A site built from helices, loops and a stretch of strand poses a mixed chemical problem. On this muconolactone isomerase domain-containing protein from Pseudomonadota, greasy rings lie among polar side chains and backbone groups. A nanobody has to cover the greasy parts while replacing the hydrogen bonds that the polar parts make with water.

Target sequence: MEFLVRLEFAFPDEETKNAIVAAERDAGNALQEQGVLLRIWRDPGQPANWTLWKAADATEFHTIFSGLPAFPYFRNVRIHPLASHPIDPGHQV

Starting nanobody: QVQLQESGGGLVQSGGSLRLSCAASRNDSSYILDGWYRQAPGNQRELVASIFPDGSTFYVDSVKGRFTISRDIAENTVYLQMNSLNPEDTAVYYCKGLELEGGKAVQYWGKGTQVTVSS

A model of the two together, with the target as the first chain:
């Protein structure tokens, strides 16, 4: 399955932000290399991003997602599970 | 070490309601309760509902509109209100928590509470 996610970040202070951002970047890069984090976009003009994820189901997705270093600071999280479409069948698992 | 305790399970008739609670043994900012899972006999444990740090929620399709997850931050307690229960909801229900250490989240599970829905 694929999961389309929009989220925002809110860190309480600069010290917390500095401690987490490097780890979050490393985790994101590792997930891209594993084929789990497929795409990421900045939401223009907003303190937000969109991400596209691949996981077997919602349970696997949530286990990975809730393990991210920045998870405690995620805000306005919206998750959209997606099914395959006949026009684009070749990227589904 | 953090301990999670679920409560509120039991036997209920189809169409009935239950409210589950999960409390952590510690109440500090390094620990976050994040959701409910369930496991029926012979199945893998599956996500039911999650609650994010800002209180936003996610529900799997099979429970949308029937279940409501909520959290009391002051009491470090997460709740699952289950309405319109049907026999397919019969399972052991687990809460999950996260402890944050050095930019890494460590996951903890509760002991579970049985929910049985009779026809």
């Amino acid at each position: 399955m694929e999961f389309l996610v929009r989220l925002e970040f809110a860190f309480p202070d600069e010290e917390t932000k500095n401690a987490i951002v490097a780890a979050e970047r490393d985790a994101g890069n590792a997930l891209q290399e594993q084929g789990v984090l497929l795409r990421i976009w900045r939401d223009p003009g907003q303190p937000a991003n969109w991400t596209l994820w691949k996981a077997a189901d919602a349970t696997e997705f949530h286990t990975i997602f809730s393990g991210l270093p920045a998870f405690p600071y995620f805000r306005n999280v919206r998750i959209h599970p997606l099914a395959s479409h006949p026009i684009d069948p070749g990227h589904q698992v | 070490q953090v301990q999670l305790q679920e409560s509120g399970g039991g036997l209920v008739q189809s169409g009935g309601s239950l409210r589950l609670s999960c409390a952590a043994s510690r109440n500090d900012s390094s620990y976050i309760l994040d959701g409910w899972y369930r496991q029926a006999p012979g199945n893998q444990r599956e996500l039911v509902a999650s609650i994010f740090p800002d209180g936003s929620t996610f529900y799997v399709d099979s429970v949308k509109g029937r279940f409501t997850i909520s959290r009391d931050i002051a009491e470090n307690t997460v709740y699952l209100q289950m309405n319109s229960l049907n026999p397919e909801d019969t399972a052991v229900y687990y809460c999950k928590g996260l402890e944050l250490e050095g930019g890494k989240a460590v996951q903890y599970w509760g002991k579970g509470t049985q929910v049985t829905v009779s026809s």

All structures here are computed, and effects on binding are judged from those models rather than measured. Residues are numbered sequentially along each chain, not by an antibody scheme. Each variant mutates the baseline, the best nanobody so far.

## Variant 1: Gln107His

Does Gln107His improve binding over the starting design?

Result: Yes, predicted binding improves. In CDR3, glutamine hydrogen-bonds to the backbone of target Thr63. Histidine instead bonds to the backbone of target Ser66 and rests against that residue. Binder Lys96 loses its own bond to Ser66, while binder Phe58 picks up target Ala58. The added packing may outweigh the lost bond, and His107 joins the baseline.

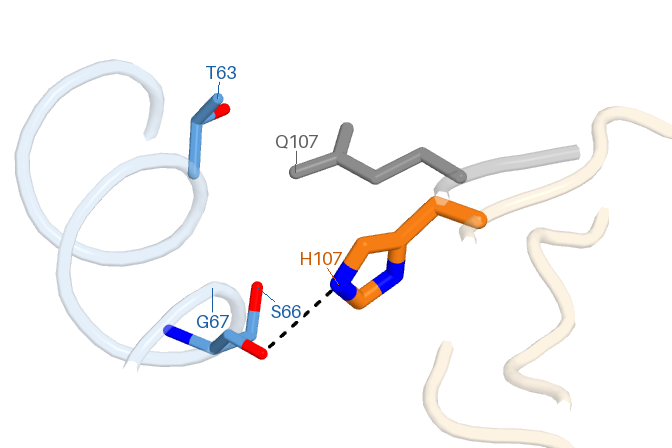
Gln107His beside target Thr63, Ser66 and Gly67, with the old side chain gray, the new one orange and target residues blue. Dashes in these pictures mark polar contacts in a single prediction; a bond that most other predictions lack is treated as absent in the text.

## Variant 2: Leu98Thr

Does Leu98Thr weaken or strengthen binding?

Result: It strengthens modelled binding. The CDR3 leucine lies against target Phe71, whereas threonine only grazes target Ser66. Binder Ile32 and Asp34 regain contact with Phe71, and binder Lys96 recovers its Ser66 bond. A smaller residue may let these neighbors settle, and Thr98 is kept.

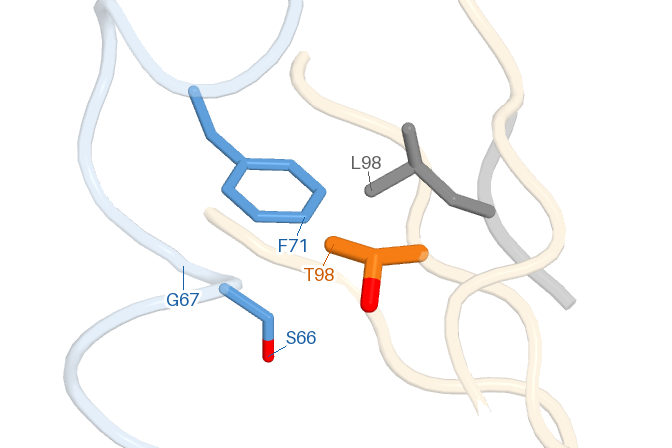
Leu98Thr with target Ser66, Gly67 and Phe71.

## Variant 3: Ser29Ile and Asp54Arg

Is the nanobody improved by Ser29Ile with Asp54Arg?

Result: It appears not; predicted binding is far worse. Position 29 has no stable target contact either way. In CDR2, arginine still touches target Arg75 but loses aspartate's hydrogen bond to the target Asn76 backbone. Repulsion between the arginines is plausible, though the pairing prevents firm blame. Both mutations are dropped.

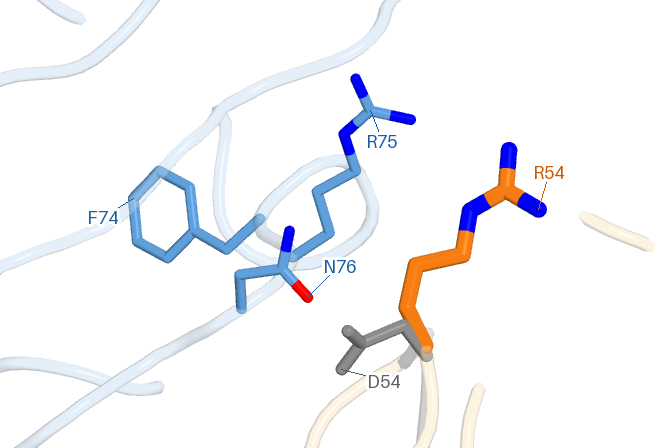
Asp54Arg with target Phe74, Arg75 and Asn76.

## Variant 4: Ile32Val

How does predicted affinity change with Ile32Val?

Result: Predicted affinity falls. This CDR1 isoleucine spans target Phe71 and Pro72, but valine, one carbon smaller, reaches only Phe71. Binder Leu100 also loses target Gly67. The extra reach seems useful, and Ile32 stays.

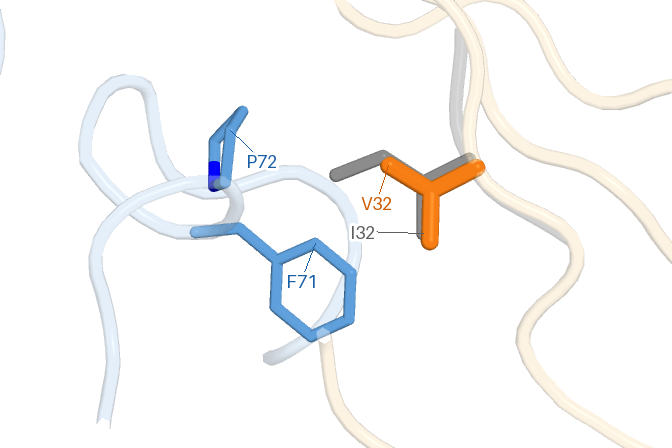
Ile32Val with target Phe71 and Pro72.

## Variant 5: Asp34Glu and Phe58Tyr

Do Asp34Glu and Phe58Tyr improve on the baseline?

Result: No, computed binding declines sharply. Binder Asp34 touches target Phe71 and hydrogen-bonds to target His62 through both backbone and side chain. The longer glutamate bonds to target Ser66 instead. Tyr58 in CDR2 keeps target Ile79 and Pro81 and adds His62, while binder Ser56 loses its bond to the target Val77 backbone. Either mutation could be responsible, and neither is kept.

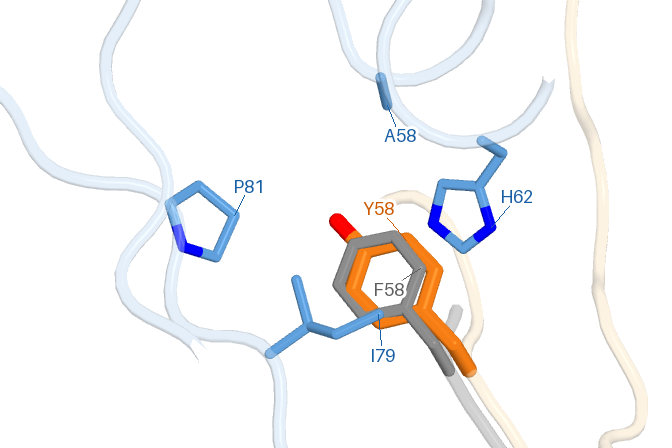
Phe58Tyr with target Ala58, His62, Ile79 and Pro81.

## Variant 6: Leu100Ile and Ala105Gly

Do Leu100Ile and Ala105Gly weaken or strengthen binding?

Result: Together they strengthen predicted binding. Isoleucine keeps leucine's contacts with target Gly67 and Pro72 and adds Pro69. Where alanine simply touches Gly67, glycine forms a backbone-to-backbone hydrogen bond with it. Binder His107 also gains a bond to the target Thr63 backbone. CDR3 seems to fit this loop more closely, and both mutations carry forward.

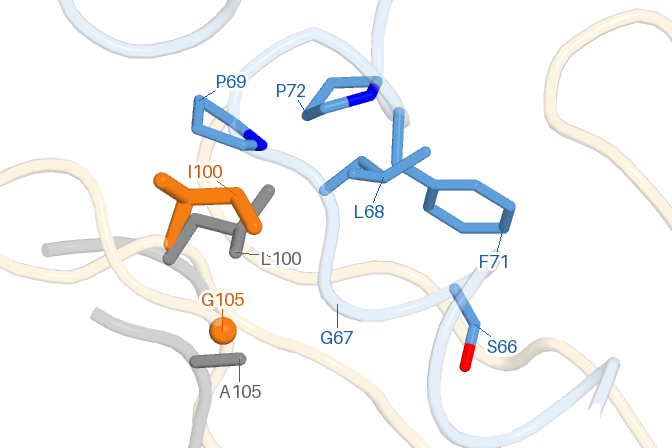
Leu100Ile and Ala105Gly with target residues including Gly67, Pro69 and Pro72.

## Variant 7: Pro53Tyr and Asp54Ile

Do Pro53Tyr and Asp54Ile make a better binder?

Result: Apparently not; modelled binding worsens greatly. Proline sits against target Phe71 and Pro72, while tyrosine meets target Arg75 instead. Isoleucine gives up aspartate's contacts with target Arg75 and Asn76. Binder Asp34 also loses its bonds to target His62, although binder Tyr37 gains one, suggesting a disturbance beyond CDR2. The baseline stands.

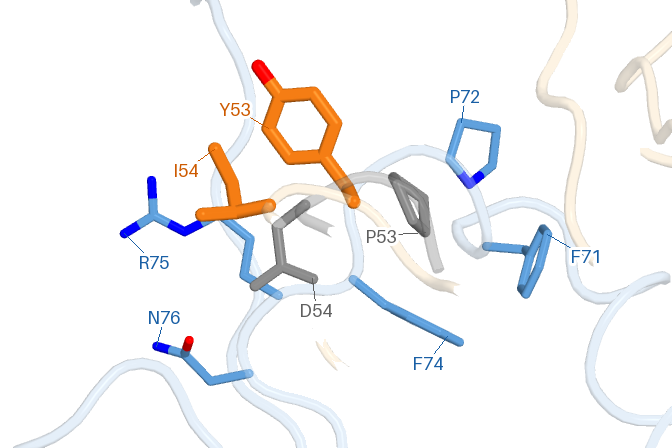
Pro53Tyr and Asp54Ile with target Phe71, Pro72, Arg75 and Asn76.

## Variant 8: Ser50Arg and Gly103Val

What happens to predicted affinity with Ser50Arg and Gly103Val?

Result: Predicted affinity falls steeply. In the baseline, Ser50 touches and hydrogen-bonds to target His62, while Gly103 brushes target Ala23 and Pro69. The variant cannot be placed reliably on the target, so its contacts are unknown. Arginine may be too bulky for serine's place, but that is conjecture. Both mutations are discarded.

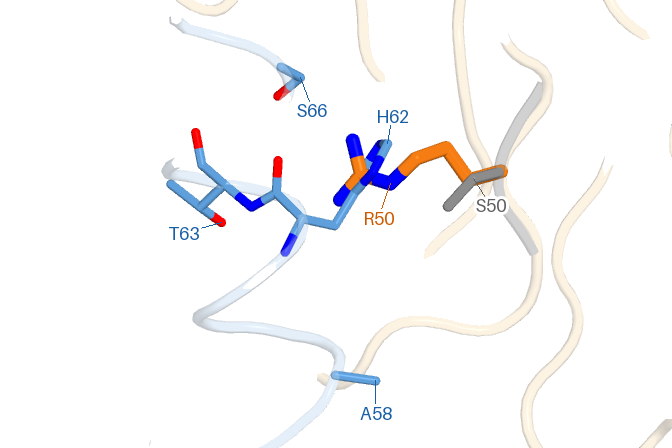
Ser50Arg, with the variant laid onto the baseline's pose, beside target Ala58, His62, Thr63 and Ser66.

## Variant 9: Asp34Glu and Ser56Gly

Does Asp34Glu with Ser56Gly bind better than the baseline?

Result: No, predicted binding declines. Glutamate touches target Ser66 and Phe71 but again lacks aspartate's bonds to target His62. Glycine removes the CDR2 hydroxyl that bonds to the target Val77 backbone. Either loss could explain the decline, and neither mutation is kept.

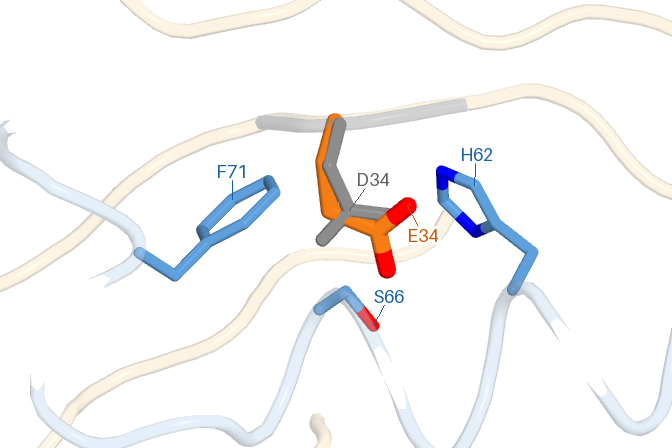
Asp34Glu with target His62, Ser66 and Phe71.

## Variant 10: Asp34Gly and Asp54Ser

Is binding weaker or stronger with Asp34Gly and Asp54Ser?

Result: It is predicted to be much weaker. Ser54 preserves the contact with target Arg75 and the bond to the target Asn76 backbone. Gly34, however, loses hold of target His62 and Phe71. That points toward position 34, although removing the charge at 54 could also matter. Both aspartates stay.

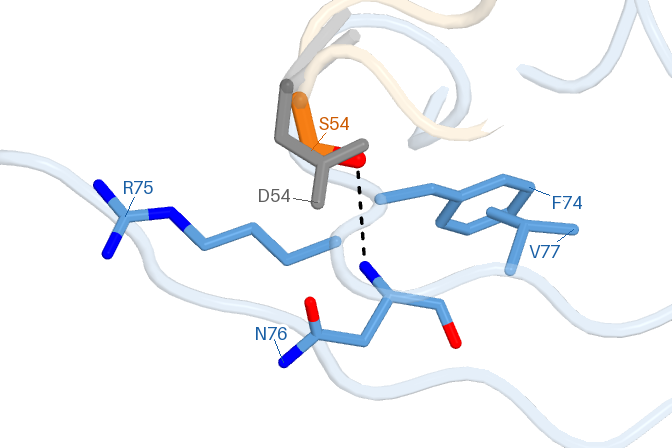
Asp54Ser with target Phe74, Arg75, Asn76 and Val77.

## Variant 11: Gly103Tyr and Lys104Leu

Is the binder improved by Gly103Tyr and Lys104Leu?

Result: It appears not; computed binding is far worse. The original CDR3 residues only skim the target, glycine at Ala23 and Pro69 and lysine at Gly67. Their replacements make no lasting contact. Hydrogen bonds vanish between binder Gly105 and target Gly67, and between binder Asp34 and target His62, perhaps because a reshaped loop shifts the nanobody. The pair is dropped.

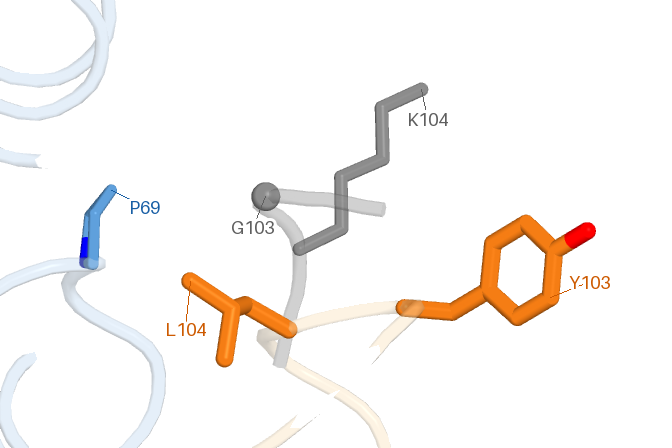
Gly103Tyr and Lys104Leu near target Pro69, with the old binder laid onto the new pose.

## Variant 12: Val106Leu

How does predicted affinity respond to Val106Leu?

Result: Predicted affinity drops. Neither side chain at this CDR3 position consistently touches the target, so the contacts offer no explanation. Val106 stays.

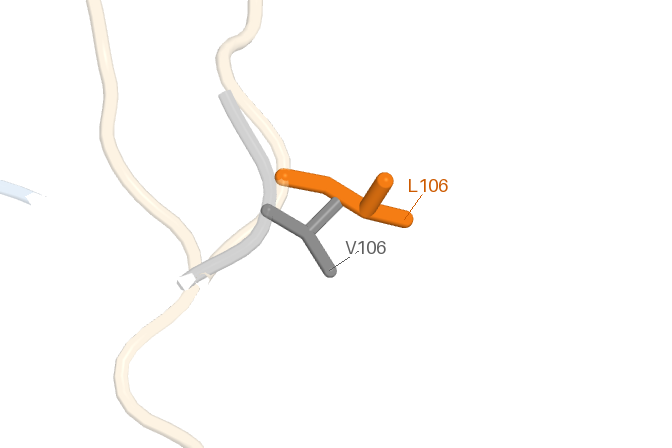
Val106Leu, with no target residue close enough to draw.

## Variant 13: Ser29Phe

Does Ser29Phe improve binding over the baseline?

Result: No, predicted binding is on a par. Neither serine nor the much larger phenylalanine engages the target from this CDR1 position, which may explain the tolerance. The baseline keeps Ser29.

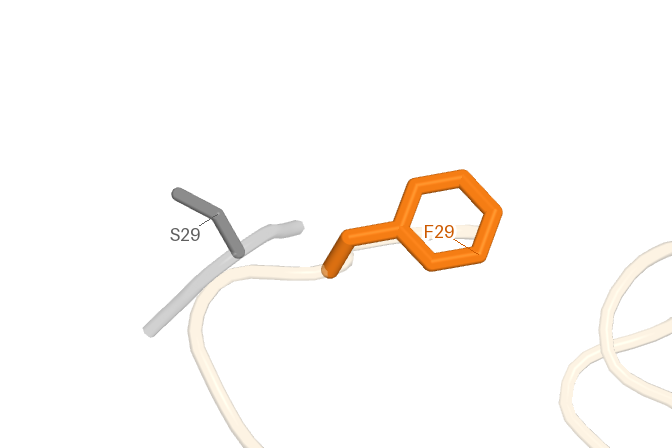
Ser29Phe, with no target residue near enough to show.

## Variant 14: Phe52Leu

Does Phe52Leu weaken or strengthen binding?

Result: It greatly weakens modelled binding. The CDR2 phenylalanine nestles among target His62, Phe65, Phe71, Val77 and Ile79, while leucine retains only Phe71 and Val77. Binder Asp34 also loses its bonds to His62, and binder Ser50 its packing there. The broad ring probably fills this patch and steadies its polar neighbors. Phe52 stays.

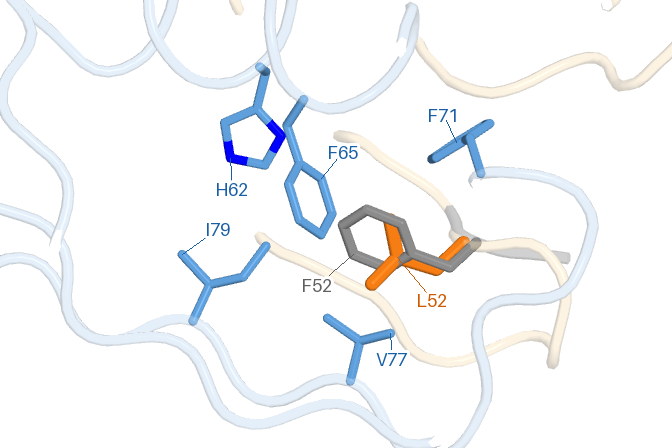
Phe52Leu with target His62, Phe65, Phe71, Val77 and Ile79.

## Variant 15: Tyr31Leu and Leu33Ile

Is the nanobody improved by Tyr31Leu and Leu33Ile?

Result: It appears so; predicted binding improves. Neither CDR1 position holds a target contact before or after. Elsewhere, binder Asp34 gains packing against target His62, and binder Phe58 against target Ala58. The effect may be indirect, through the loop's shape, and both mutations enter the baseline.

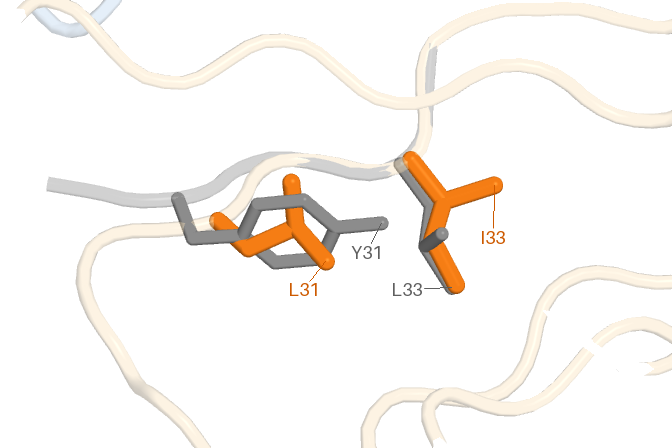
Tyr31Leu and Leu33Ile, with no target residue close enough to draw.

## Variant 16: Pro53Val and Gly103Leu

What do Pro53Val and Gly103Leu do to predicted affinity?

Result: Predicted affinity holds about steady. Valine keeps target Pro72 but trades Phe71 for Arg75, and leucine firms up glycine's glancing contact with target Ala23. Binder Asp34 and Tyr37 lose packing against target His62. Gains and losses may cancel, and the baseline is unchanged.

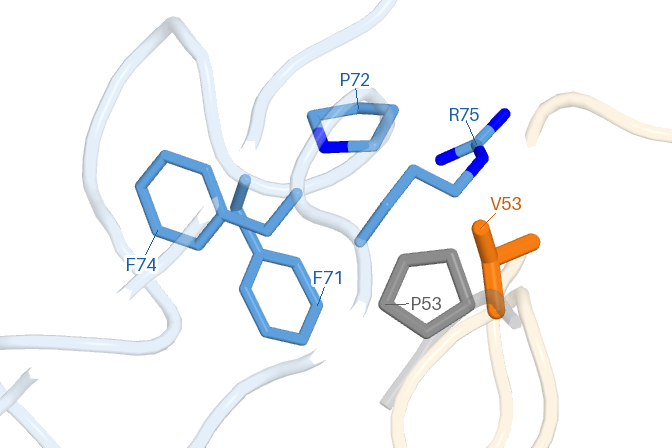
Pro53Val with target Phe71, Pro72, Phe74 and Arg75.

## The resulting design

The best design is variant 15, which carries Tyr31Leu, Leu33Ile, Leu98Thr, Leu100Ile, Ala105Gly and Gln107His. It is predicted to bind far better than the start, with a confidently modelled interface.

Final sequence: QVQLQESGGGLVQSGGSLRLSCAASRNDSSLIIDGWYRQAPGNQRELVASIFPDGSTFYVDSVKGRFTISRDIAENTVYLQMNSLNPEDTAVYYCKGTEIEGGKGVHYWGKGTQVTVSS

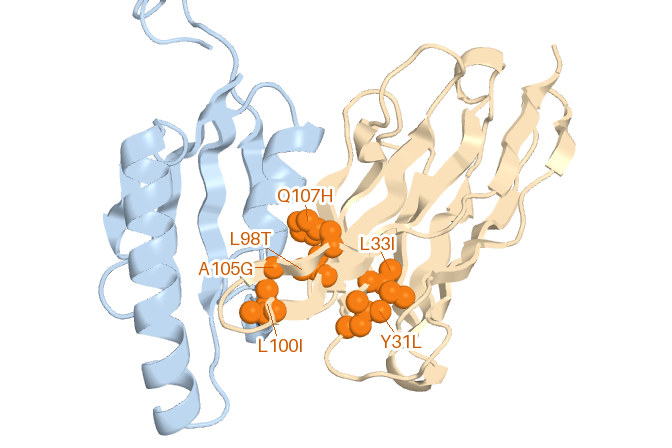
The final complex, with the target pale blue, the binder pale orange and side chains that differ from the start as orange spheres.

## What this target wants

The predictions favor a well-filled hydrophobic center. Binder Phe52 supplies an aromatic ring among target Phe65, Phe71, Val77 and Ile79, and binder Ile32 is long enough to span target Phe71 and Pro72. Binder Pro53 and Phe58, with framework Tyr37 and Leu47, extend the packing.

Around that center, the favored design uses short polar side chains. Binder Asp34 and Ser50 bond to target His62, while binder Asp54 and Ser56 bond to the target backbone at Asn76 and Val77. These positions change only in paired mutations, so their individual importance is inferred.

In CDR3, the models prefer a small threonine at 98, histidine at 107, and Ile100 with Gly105 along the target's loop. In CDR1 they prefer Leu31 with Ile33. They argue against shrinking residues 32 or 52, and against combinations that replace Asp34 or put arginine at 50 or 54. Positions with little target contact also need care, since Val106Leu and the Gly103Tyr and Lys104Leu pair both lower predicted binding.